# Mutational analysis of a nanobody against an oomycete SGNH hydrolase-type protein

The starting design is a 118-residue nanobody set against a helical stretch and neighboring loops of an SGNH hydrolase-type esterase domain-containing protein from Oomycota. All structures and effects described here are computed predictions, untested by experiment.

Target sequence: MFANVVVAIRLYLALLWWKICGFLLYVMHVKSLKPANQYLHKAVIIGDDFAAGIGDYITIGNAGGIAQYLSPIIAQSDKVRHRWEIINAGVPGSTSADWLLNAARQNYKNVFSSRSMGDAEIVIVILGSVELRDPKASTFEVKKNLASLCDTLRKKGKKVCLATVASATPLASDTETIPLNTALEEFCKSTSTEEIPVVLGPRLDTYAFRRENSLAYDRFHFNSSGYKLLARNTADFLIPMMTAIEWSTWKKQLNQVEYDKALYD

Starting nanobody: QVQLVESGGGLVQAGGSLRLSCVVSGSSLSDYVPGWYRQAPGKQRELVAAIPNDDNIDYVDSVKGRFTISKDNAKKTVYLQMNSLKPEDTADYFCNLLHPRIPNFHVWGQGTQVTVSS

Modelled complex:
């Protein structure tokens, strides 16, 4: 009972903080962090509360949520050689249907028609877990909507990292998400290509995320430890995609026979 | 200032082997994306092989299975082992370092001639 009040306060503060700071951080920090003459790539995180980082004490706009933990992991990787901007575009409370191209809410359009996020090369989708708390929710409809979203993203050339869907009751036995996550895995395997992959990424339904050490007081959202773990697991799927994009970028340069010895003389 | 010195070129009979070496001075090899290019008379310079990272080595189709690119970061040296050489492999071979983060930034060697006789 009192855990619900604490989580509600954190959710409210995170939502407010996320919106207020995101614009300021975009204007002040993203541009200042980018050297003018270096490669910069973008990855965007879309989805619901788990994308936004609800349940953590501190969540700050586009640089917050999982992005705050993921960015340093990527920056410290010995395999990732380019700079990567990791952008948090999670919309708390959003459903899989809200992210479809024709949805009344403009979630998809707000991200992929924007100048700041529309050119992202990788999309991380963390979506569905919150909507399954609604007793009217259909796992069949969630799968259908997530597949449609991934198809839309791939038609725009985006590499997709699709998270599994966590249980609405993570501490209880979870039989509802097994068929859904199995169907998502089959979808990724049958649809993915080397050029425009869609991989089943971090698994929110595993024991590591279904234990109290990873959960906030509401026993549903993650705490800081849970989001740090999510970021670490997500990085394992992102790094191969990032190195492939970096290779494509370098391959274009390698195939251009340009000679610029003068820069070193 | 980064400099590249190639060696190991020469005349070889078809079916033979050569090993090209490229010694890098003035910087660490691990900072760059090393590669080998070649230019036959009257043709454009083409990529032969590159090492963007240890997991992603790329070869042009015509040399796959015959050529092997490698590097030794301690010796600051990039190698191209060329086996089963064909007359169409005759070209000037150039060592190249592509800057990993700055676009349009290559460092070139002077090249070494490889001639494969029939």
């Amino acid at each position: 009972m009192f855990a619900n009040v604490v989580v509600a306060i954190r959710l409210y503060l995170a939502l407010l903080w996320w919106k207020i700071c995101g614009f300021l951080l975009y204007v002040m920090h993203v541009k200042s962090l980018k050297p003018a003459n270096q490669y910069l790539h973008k990855a965007v995180i879309i989805g619901d509360d788990f994308a936004a980082g609800i349940g953590d004490y501190i969540t700050i706009g586009n640089a917050g949520g999982i992005a705050q933990y993921l960015s340093p992991i990527i920056a410290q990787s010995d395999k990732v050689r380019h700079r990567w901007e990791i952008i948090n575009a999670g919309v708390p409370g959003s459903t899989s249907a809200d992210w479809l191209l024709n949805a009344a809410r403009q979630n998809y359009k707000n991200v992929f028609s924007s100048r700041s996020m529309g050119d992202a090369e990788i999309v991380i989708v963390i979506l569905g877990s919150v909507e399954l708390r609604d007793p009217k929710a259909s796992t069949f409809e969630v799968k259908k909507n997530l597949a449609s979203l991934c198809d839309t993203l791939r038609k725009k050339g985006k590499k997709v990292c699709l998270a599994t869907v966590a249980s609405a009751t993570p501490l209880a036995s979870d039989t509802e998400t097994i068929p859904l996550n199995t169907a998502l895995e089959e979808f990724c395997k049958s649809t993915s290509t080397e050029e425009i992959p869609v991989v089943l990424g971090p698994r929110l339904d595993t024991y590591a995320f279904r234990r109290e050490n990873s959960l906030a007081y509401d026993r549903f959202h993650f705490n800081s430890s849970g989001y740090k773990l999510l970021a670490r697991n997500t990085a394992d799927f992102l790094i191969p995609m990032m190195t492939a994009i970096e290779w494509s970028t370098w391959k274009k340069q390698l195939n251009q026979v340009e000679y610029d010895k003068a820069l070193y003389d | 200032q980064v400099q590249l010195v190639e060696s190991g070129g020469g005349l070889v009979q078809a079916g033979g082997s050569l090993r090209l070496s490229c010694v890098v001075s003035g910087s660490s090899l691990s900072d760059y994306v090393p590669g080998w290019y070649r230019q036959a008379p009257g043709k454009q310079r083409e990529l032969v092989a590159a090492i963007p990272n240890d997991d992603n080595i790329d070869y042009v189709d015509s040399v796959k299975g015959r050529f092997t690119i490698s590097k030794d970061n301690a010796k600051k040296t990039v190698y191209l082992q060329m086996n089963s050489l064909k007359p169409e492999d005759t070209a000037d071979y150039f060592c190249n370092l592509l800057h990993p983060r700055i676009p349009n930034f290559h460092v070139w060697g002077q090249g070494t001639q490889v001639t494969v006789s029939s």

Numbering is sequential along each chain and follows no antibody scheme. The binder's Ala50, Pro52 and Asp58, in CDR2, rest against the target's helical Trp247, while Val33 of CDR1 and Leu98 and Pro100 of CDR3 gather around its Trp250. CDR3 also reaches the target's loops at Gln38, Tyr39, Arg81 and His82. Binder Asp55 and Asp58 form salt bridges with target Lys79 and Lys251, respectively.

All mutations are in the binder. Each mutant is built on and compared with the baseline, the best design up to that point.

## The surface around target Trp250

Mutating serine 30 to glycine, valine 33 to proline and asparagine 53 to isoleucine together compromises predicted affinity for the target. Position 30 has no stable contact in either form, and Pro33 meets the target's Trp250 as valine does. Ile53 exchanges a glancing contact with target Thr243 for packing against Arg81 and Trp247, but the salt bridges from binder Asp55 and Asp58 disappear. Glycine and proline may also disturb the CDR1 backbone, although no single mutation can be blamed. The starting design remains the baseline.

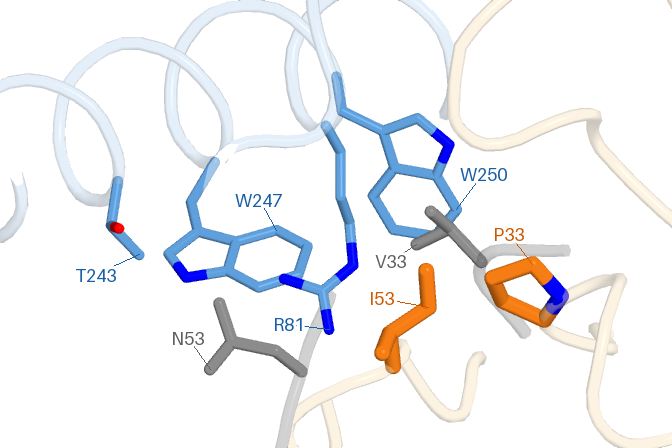
Asparagine 53 to isoleucine and valine 33 to proline near target Arg81, Thr243, Trp247 and Trp250, with old side chains in gray, new ones in orange and target residues in blue. Each close-up shows one of several predicted models, with close polar atoms joined by dashes; some don't hold up in repeat predictions, and the text doesn't count them.

Upon mutation of valine 33 to glutamate alone, the complex is predicted to form far less readily. Valine lies against the target's Trp250, whereas the glutamate mutant cannot be placed reliably on the target at all. A likely reason is the cost of burying a carboxylate beside a largely nonpolar indole ring. Val33 stays.

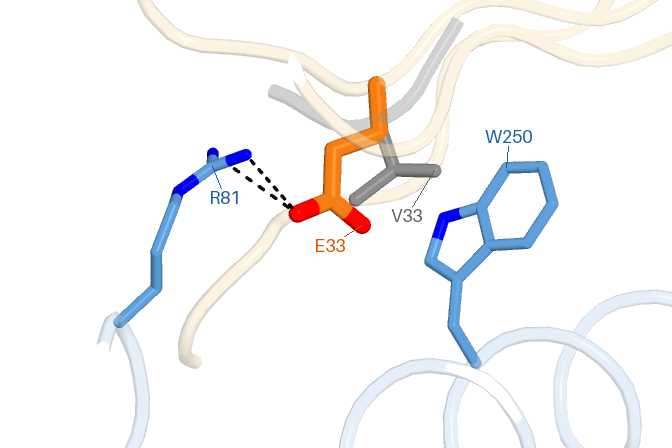
Valine 33 to glutamate, with target Arg81 and Trp250.

Following mutation of proline 100 to methionine, predicted affinity increases over the baseline. Both residues sit against the target's Arg81 and Trp250 and make backbone hydrogen bonds to His82 and Trp250, so the contacts do not explain the gain. The longer, flexible methionine may fill this space more snugly. Elsewhere, binder Tyr37 shifts from target Leu254 to Val257, Ala50 leaves Trp247, and the Asp55 salt bridge is lost. This mutant becomes the baseline.

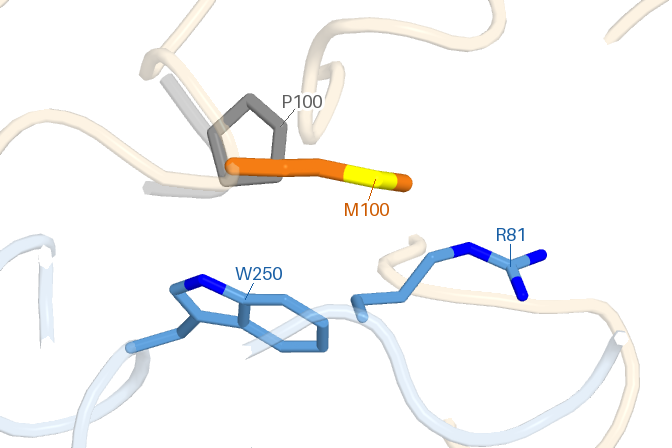
Proline 100 to methionine, with target Arg81 and Trp250.

## CDR2 and the helix around target Trp247

The asparagine 56 to aspartate mutation spares predicted affinity. Asparagine lies against the target's Trp247, which aspartate only grazes, and binder Arg45 gains a contact with target Val257. The small polar side chain appears to contribute little, charged or not. The baseline is unchanged.

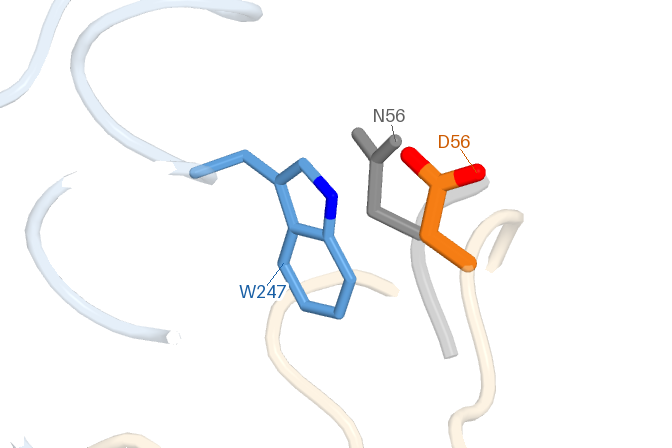
Asparagine 56 to aspartate, with target Trp247.

Upon mutation of asparagine 53 to aspartate, aspartate 54 to glutamate and asparagine 56 to tyrosine, the modelled complex forms more readily. Asp53 only brushes the target's Arg81, and position 54 has no lasting contact before or after. Tyr56 extends beyond Trp247 to cover target Thr243 and Ala244, hydrogen bonding to Thr243 and to the Ala244 backbone. An aromatic ring spread over the helix is the most plausible source of the gain, though it is not tested alone. All three mutations are carried forward.

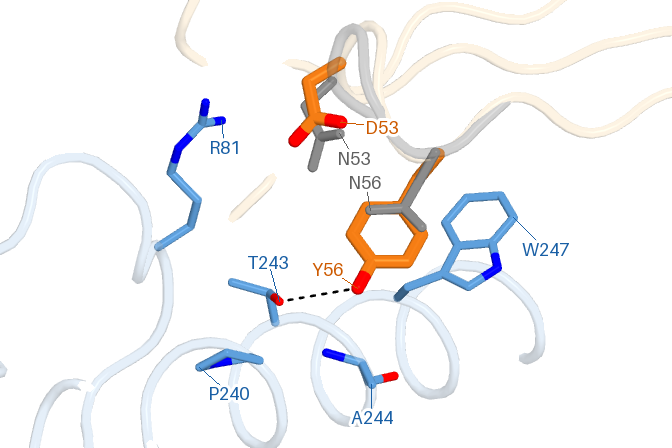
Asparagine 56 to tyrosine and asparagine 53 to aspartate, with target Arg81, Pro240, Thr243, Ala244 and Trp247.

## CDR3, the target loop at Asn37 to Tyr39, and adjoining sites

When tyrosine 56 is changed to asparagine, methionine 100 to proline and isoleucine 102 to arginine, predicted affinity decreases sharply. Asn56 retains only a faint contact with the target's Thr243, Pro100 keeps methionine's partners, and Arg102 skims the target loop much as isoleucine does. Contacts gained by binder Tyr37, Ala50 and Asp58 do not compensate. Restoring the starting residues at 56 and 100 probably accounts for much of the loss, but the arginine's share is unknown. The mutant is discarded.

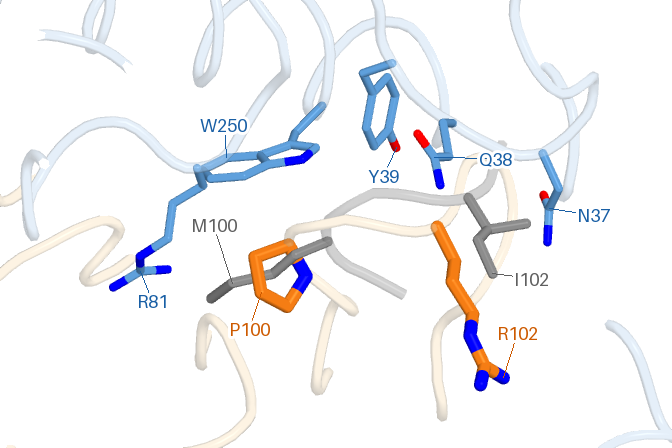
Methionine 100 to proline and isoleucine 102 to arginine, with target Asn37, Gln38, Tyr39, Arg81 and Trp250.

The proline 103 to threonine mutation leaves expected affinity about the same. Threonine keeps the contacts with target Gln38 and Tyr39 and adds packing and hydrogen bonds at Asn37. Unlike proline, it has a backbone NH to donate, but the benefit may be offset by a more flexible loop. Pro103 is retained.

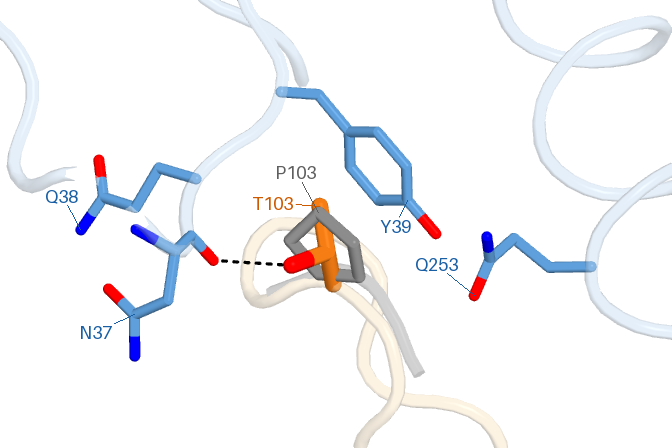
Proline 103 to threonine, with target Asn37, Gln38, Tyr39 and Gln253.

With serine 30 changed to arginine, tyrosine 56 to tryptophan and isoleucine 102 to valine, the complex is predicted to form about as readily. Arg30 loses serine's marginal contact with the target's Arg81, and Val102 stays at the fringe of the target loop. Trp56 covers target Thr243, Ala244 and Trp247 without tyrosine's hydrogen bonds, hinting that the ring matters more than the hydroxyl. The baseline stands.

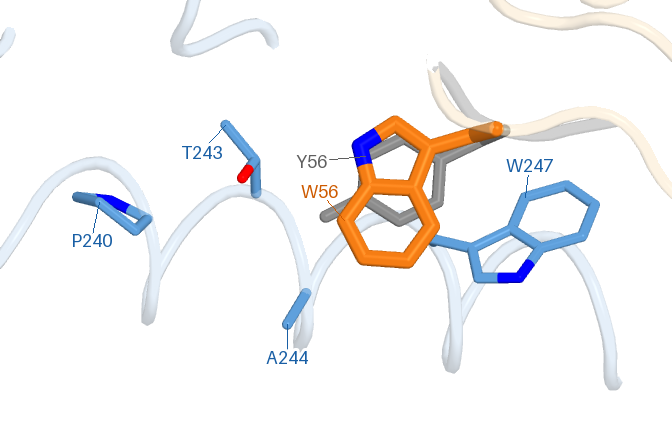
Tyrosine 56 to tryptophan, with target Pro240, Thr243, Ala244 and Trp247.

Predicted affinity following mutation of isoleucine 102 to tyrosine is maintained. Isoleucine makes only light contact with the target loop, whereas tyrosine settles against its Asn37 and Gln38 and hydrogen bonds to Gln38. At this apparently exposed edge, such a bond may merely replace one made with water. Ile102 is kept.

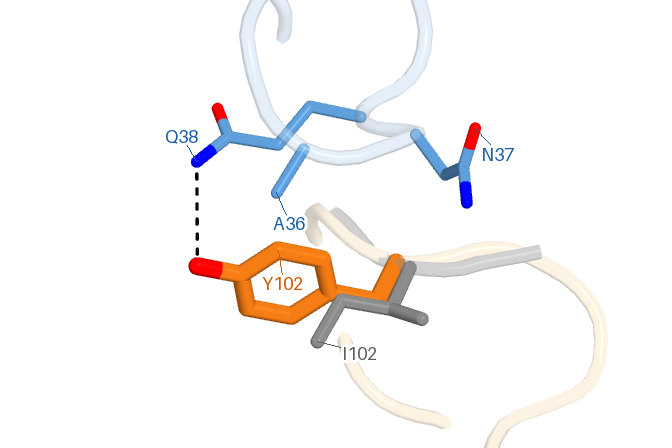
Isoleucine 102 to tyrosine, with target Ala36, Asn37 and Gln38.

## The two target tryptophans and their flanks

The proline 52 to alanine mutation boosts predicted affinity. Both residues touch the target's Trp247 and Trp250, and binder Asp58 trades its salt bridge with target Lys251 for simple packing. These contacts offer no clear explanation. The smaller, less constrained alanine may let CDR2 seat more comfortably against the indole rings. The Ala52 mutant becomes the baseline.

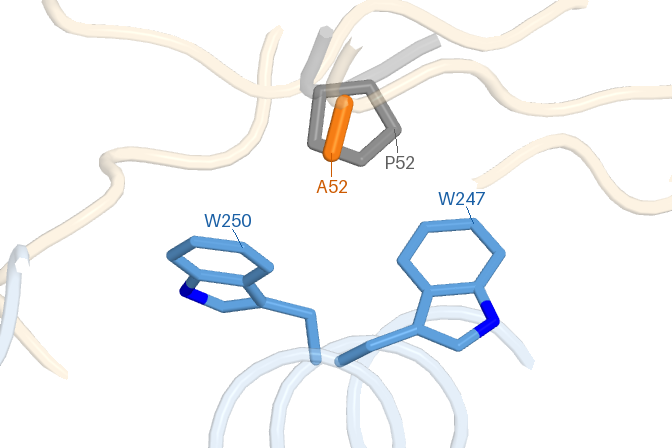
Proline 52 to alanine, with target Trp247 and Trp250.

Upon mutation of valine 33 to phenylalanine, tyrosine 56 to tryptophan and proline 103 to arginine, the modelled complex forms much less readily. Phe33 reaches past the target's Trp250 to Trp247 and Leu254, Trp56 again lacks tyrosine's hydrogen bonds, and Arg103 hydrogen bonds to the target backbone from Ala36 to Gln38. Meanwhile, binder Asp58 and Leu98 lose contact with target Lys251 and Gln253, respectively. Phenylalanine may crowd the center of the interface, although the mutations cannot be separated here. None is kept.

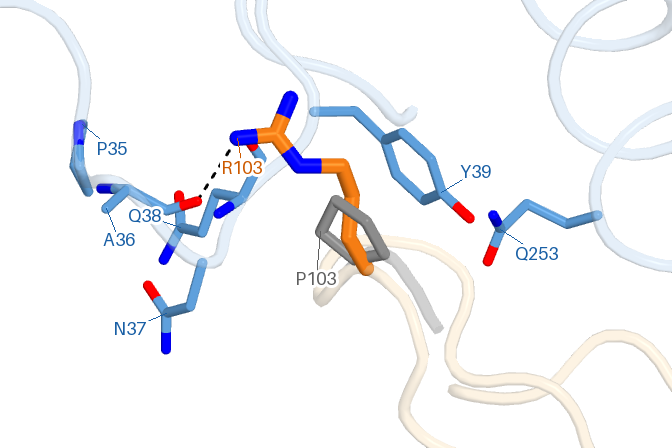
Proline 103 to arginine, with target Pro35, Ala36, Asn37, Gln38, Tyr39 and Gln253.

After mutation of isoleucine 57 to asparagine, histidine 99 to glutamine and methionine 100 to tryptophan, predicted affinity decreases. Positions 57 and 99 remain marginal contacts, Trp100 keeps methionine's partners, and binder Asp58 regains its salt bridge to target Lys251. The contacts do not account for the loss. Tryptophan could be too bulky beside target Arg81 and Trp250, or the other mutations could alter the binder's loops. The baseline is retained.

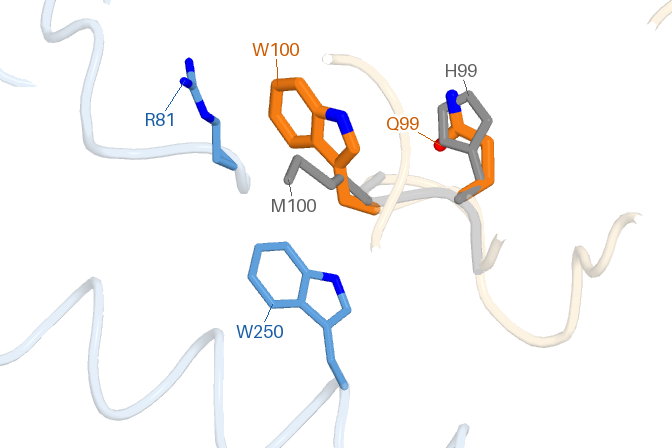
Methionine 100 to tryptophan and histidine 99 to glutamine, with target Arg81 and Trp250.

On its own, the tyrosine 56 to tryptophan mutation spares predicted affinity. The indole covers the same target residues, Thr243, Ala244 and Trp247, without the hydrogen bonds, and the salt bridge from binder Asp58 returns. This supports aromatic coverage as the main requirement here. It also points to Phe33 or Arg103 as the cause of the earlier large loss that included Trp56. Tyr56 stays.

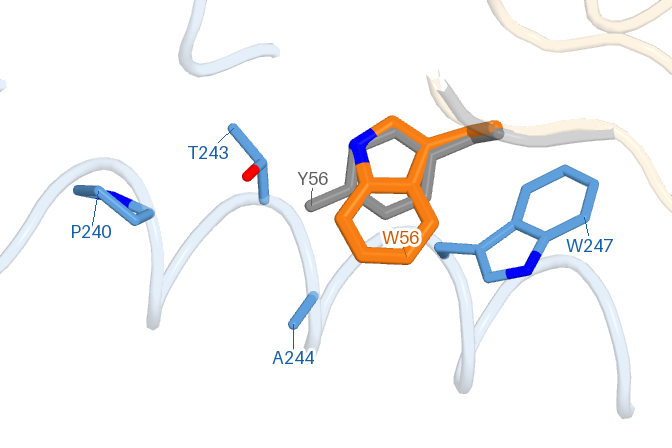
Tyrosine 56 to tryptophan, with target Pro240, Thr243, Ala244 and Trp247.

## CDR3 side chains and the edge of CDR1

Upon mutation of proline 103 to methionine, the complex is expected to form as readily as before. Methionine preserves the contacts with target Asn37, Gln38 and Tyr39 and, like threonine, adds a main-chain hydrogen bond to Asn37. The position seems to accept quite different uncharged side chains without benefit. The mutation is not carried forward.

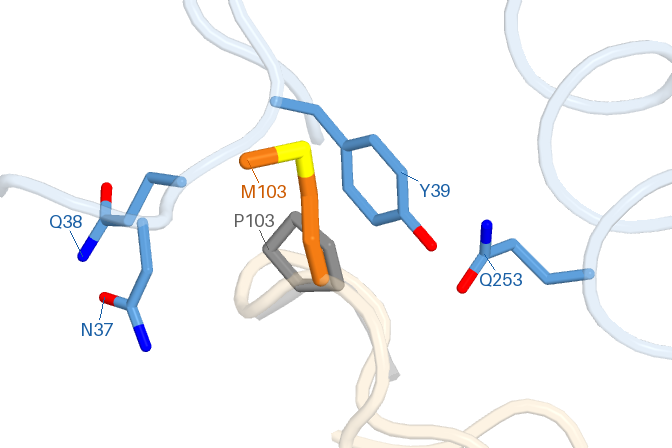
Proline 103 to methionine, with target Asn37, Gln38, Tyr39 and Gln253.

With serine 30 changed to glutamate, methionine 100 to leucine and histidine 106 to glutamine, predicted affinity is maintained. Glu30 makes no persistent contact, and Gln106, like histidine, only skirts the target near Gln253 and Val257. Leu100 reproduces methionine's contacts with target Arg81, His82 and Trp250, suggesting that a medium-sized hydrophobic side chain suffices. The baseline is unchanged.

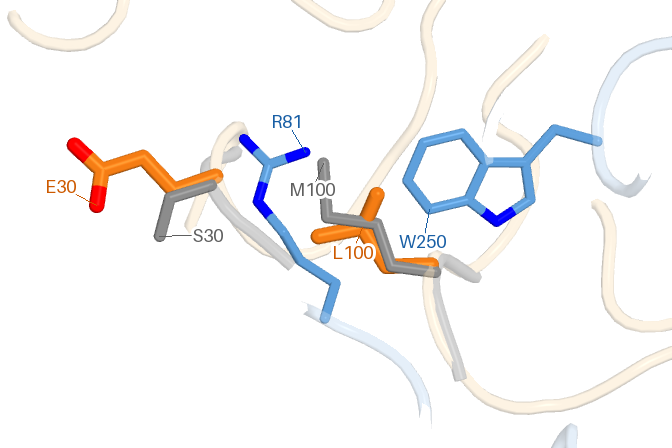
Methionine 100 to leucine and serine 30 to glutamate, with target Arg81 and Trp250.

## The resulting design

The best design carries proline 52 to alanine, asparagine 53 to aspartate, aspartate 54 to glutamate, asparagine 56 to tyrosine and proline 100 to methionine. It is predicted to bind far better than the starting nanobody, with a confidently modelled interface.

Final nanobody: QVQLVESGGGLVQAGGSLRLSCVVSGSSLSDYVPGWYRQAPGKQRELVAAIADEDYIDYVDSVKGRFTISKDNAKKTVYLQMNSLKPEDTADYFCNLLHMRIPNFHVWGQGTQVTVSS

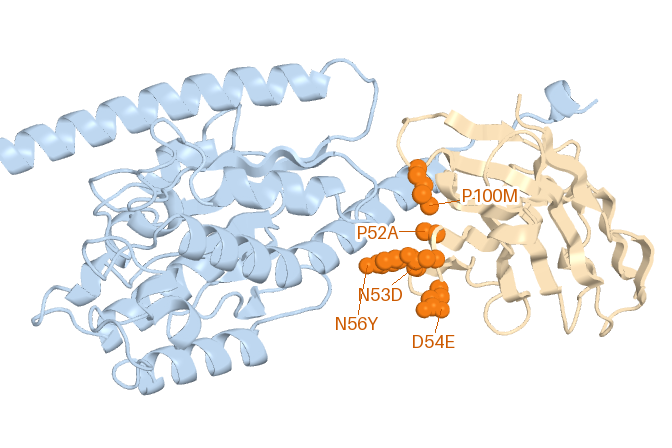
The whole final complex, with the target in pale blue, the binder in pale orange and side chains that differ from the start as orange spheres.

## What the target wants from a binder

The predictions favor a close, largely nonpolar fit around the target's Trp247 and Trp250. On the binder, this means valine at 33, alanine over proline at 52, and methionine, or possibly leucine, at 100 beside target Arg81. An aromatic residue at 56, tyrosine or tryptophan, suits the helix at Thr243, Ala244 and Trp247. Binder Leu98, backbone hydrogen bonds from CDR3, and framework contacts with target Leu254, Val257, Tyr259 and Tyr264 complete the modelled interface, though their importance is not tested directly.

The clearest thing to avoid is glutamate at binder position 33. Proline or phenylalanine there and tryptophan at 100 are also suspect, but occur only alongside other mutations. Binder positions 30, 102 and 103 tolerate several side chains. Neither extra hydrogen bonds to the target loop at Asn37 and Gln38 nor the salt bridge to its Lys251 reliably improves predicted affinity.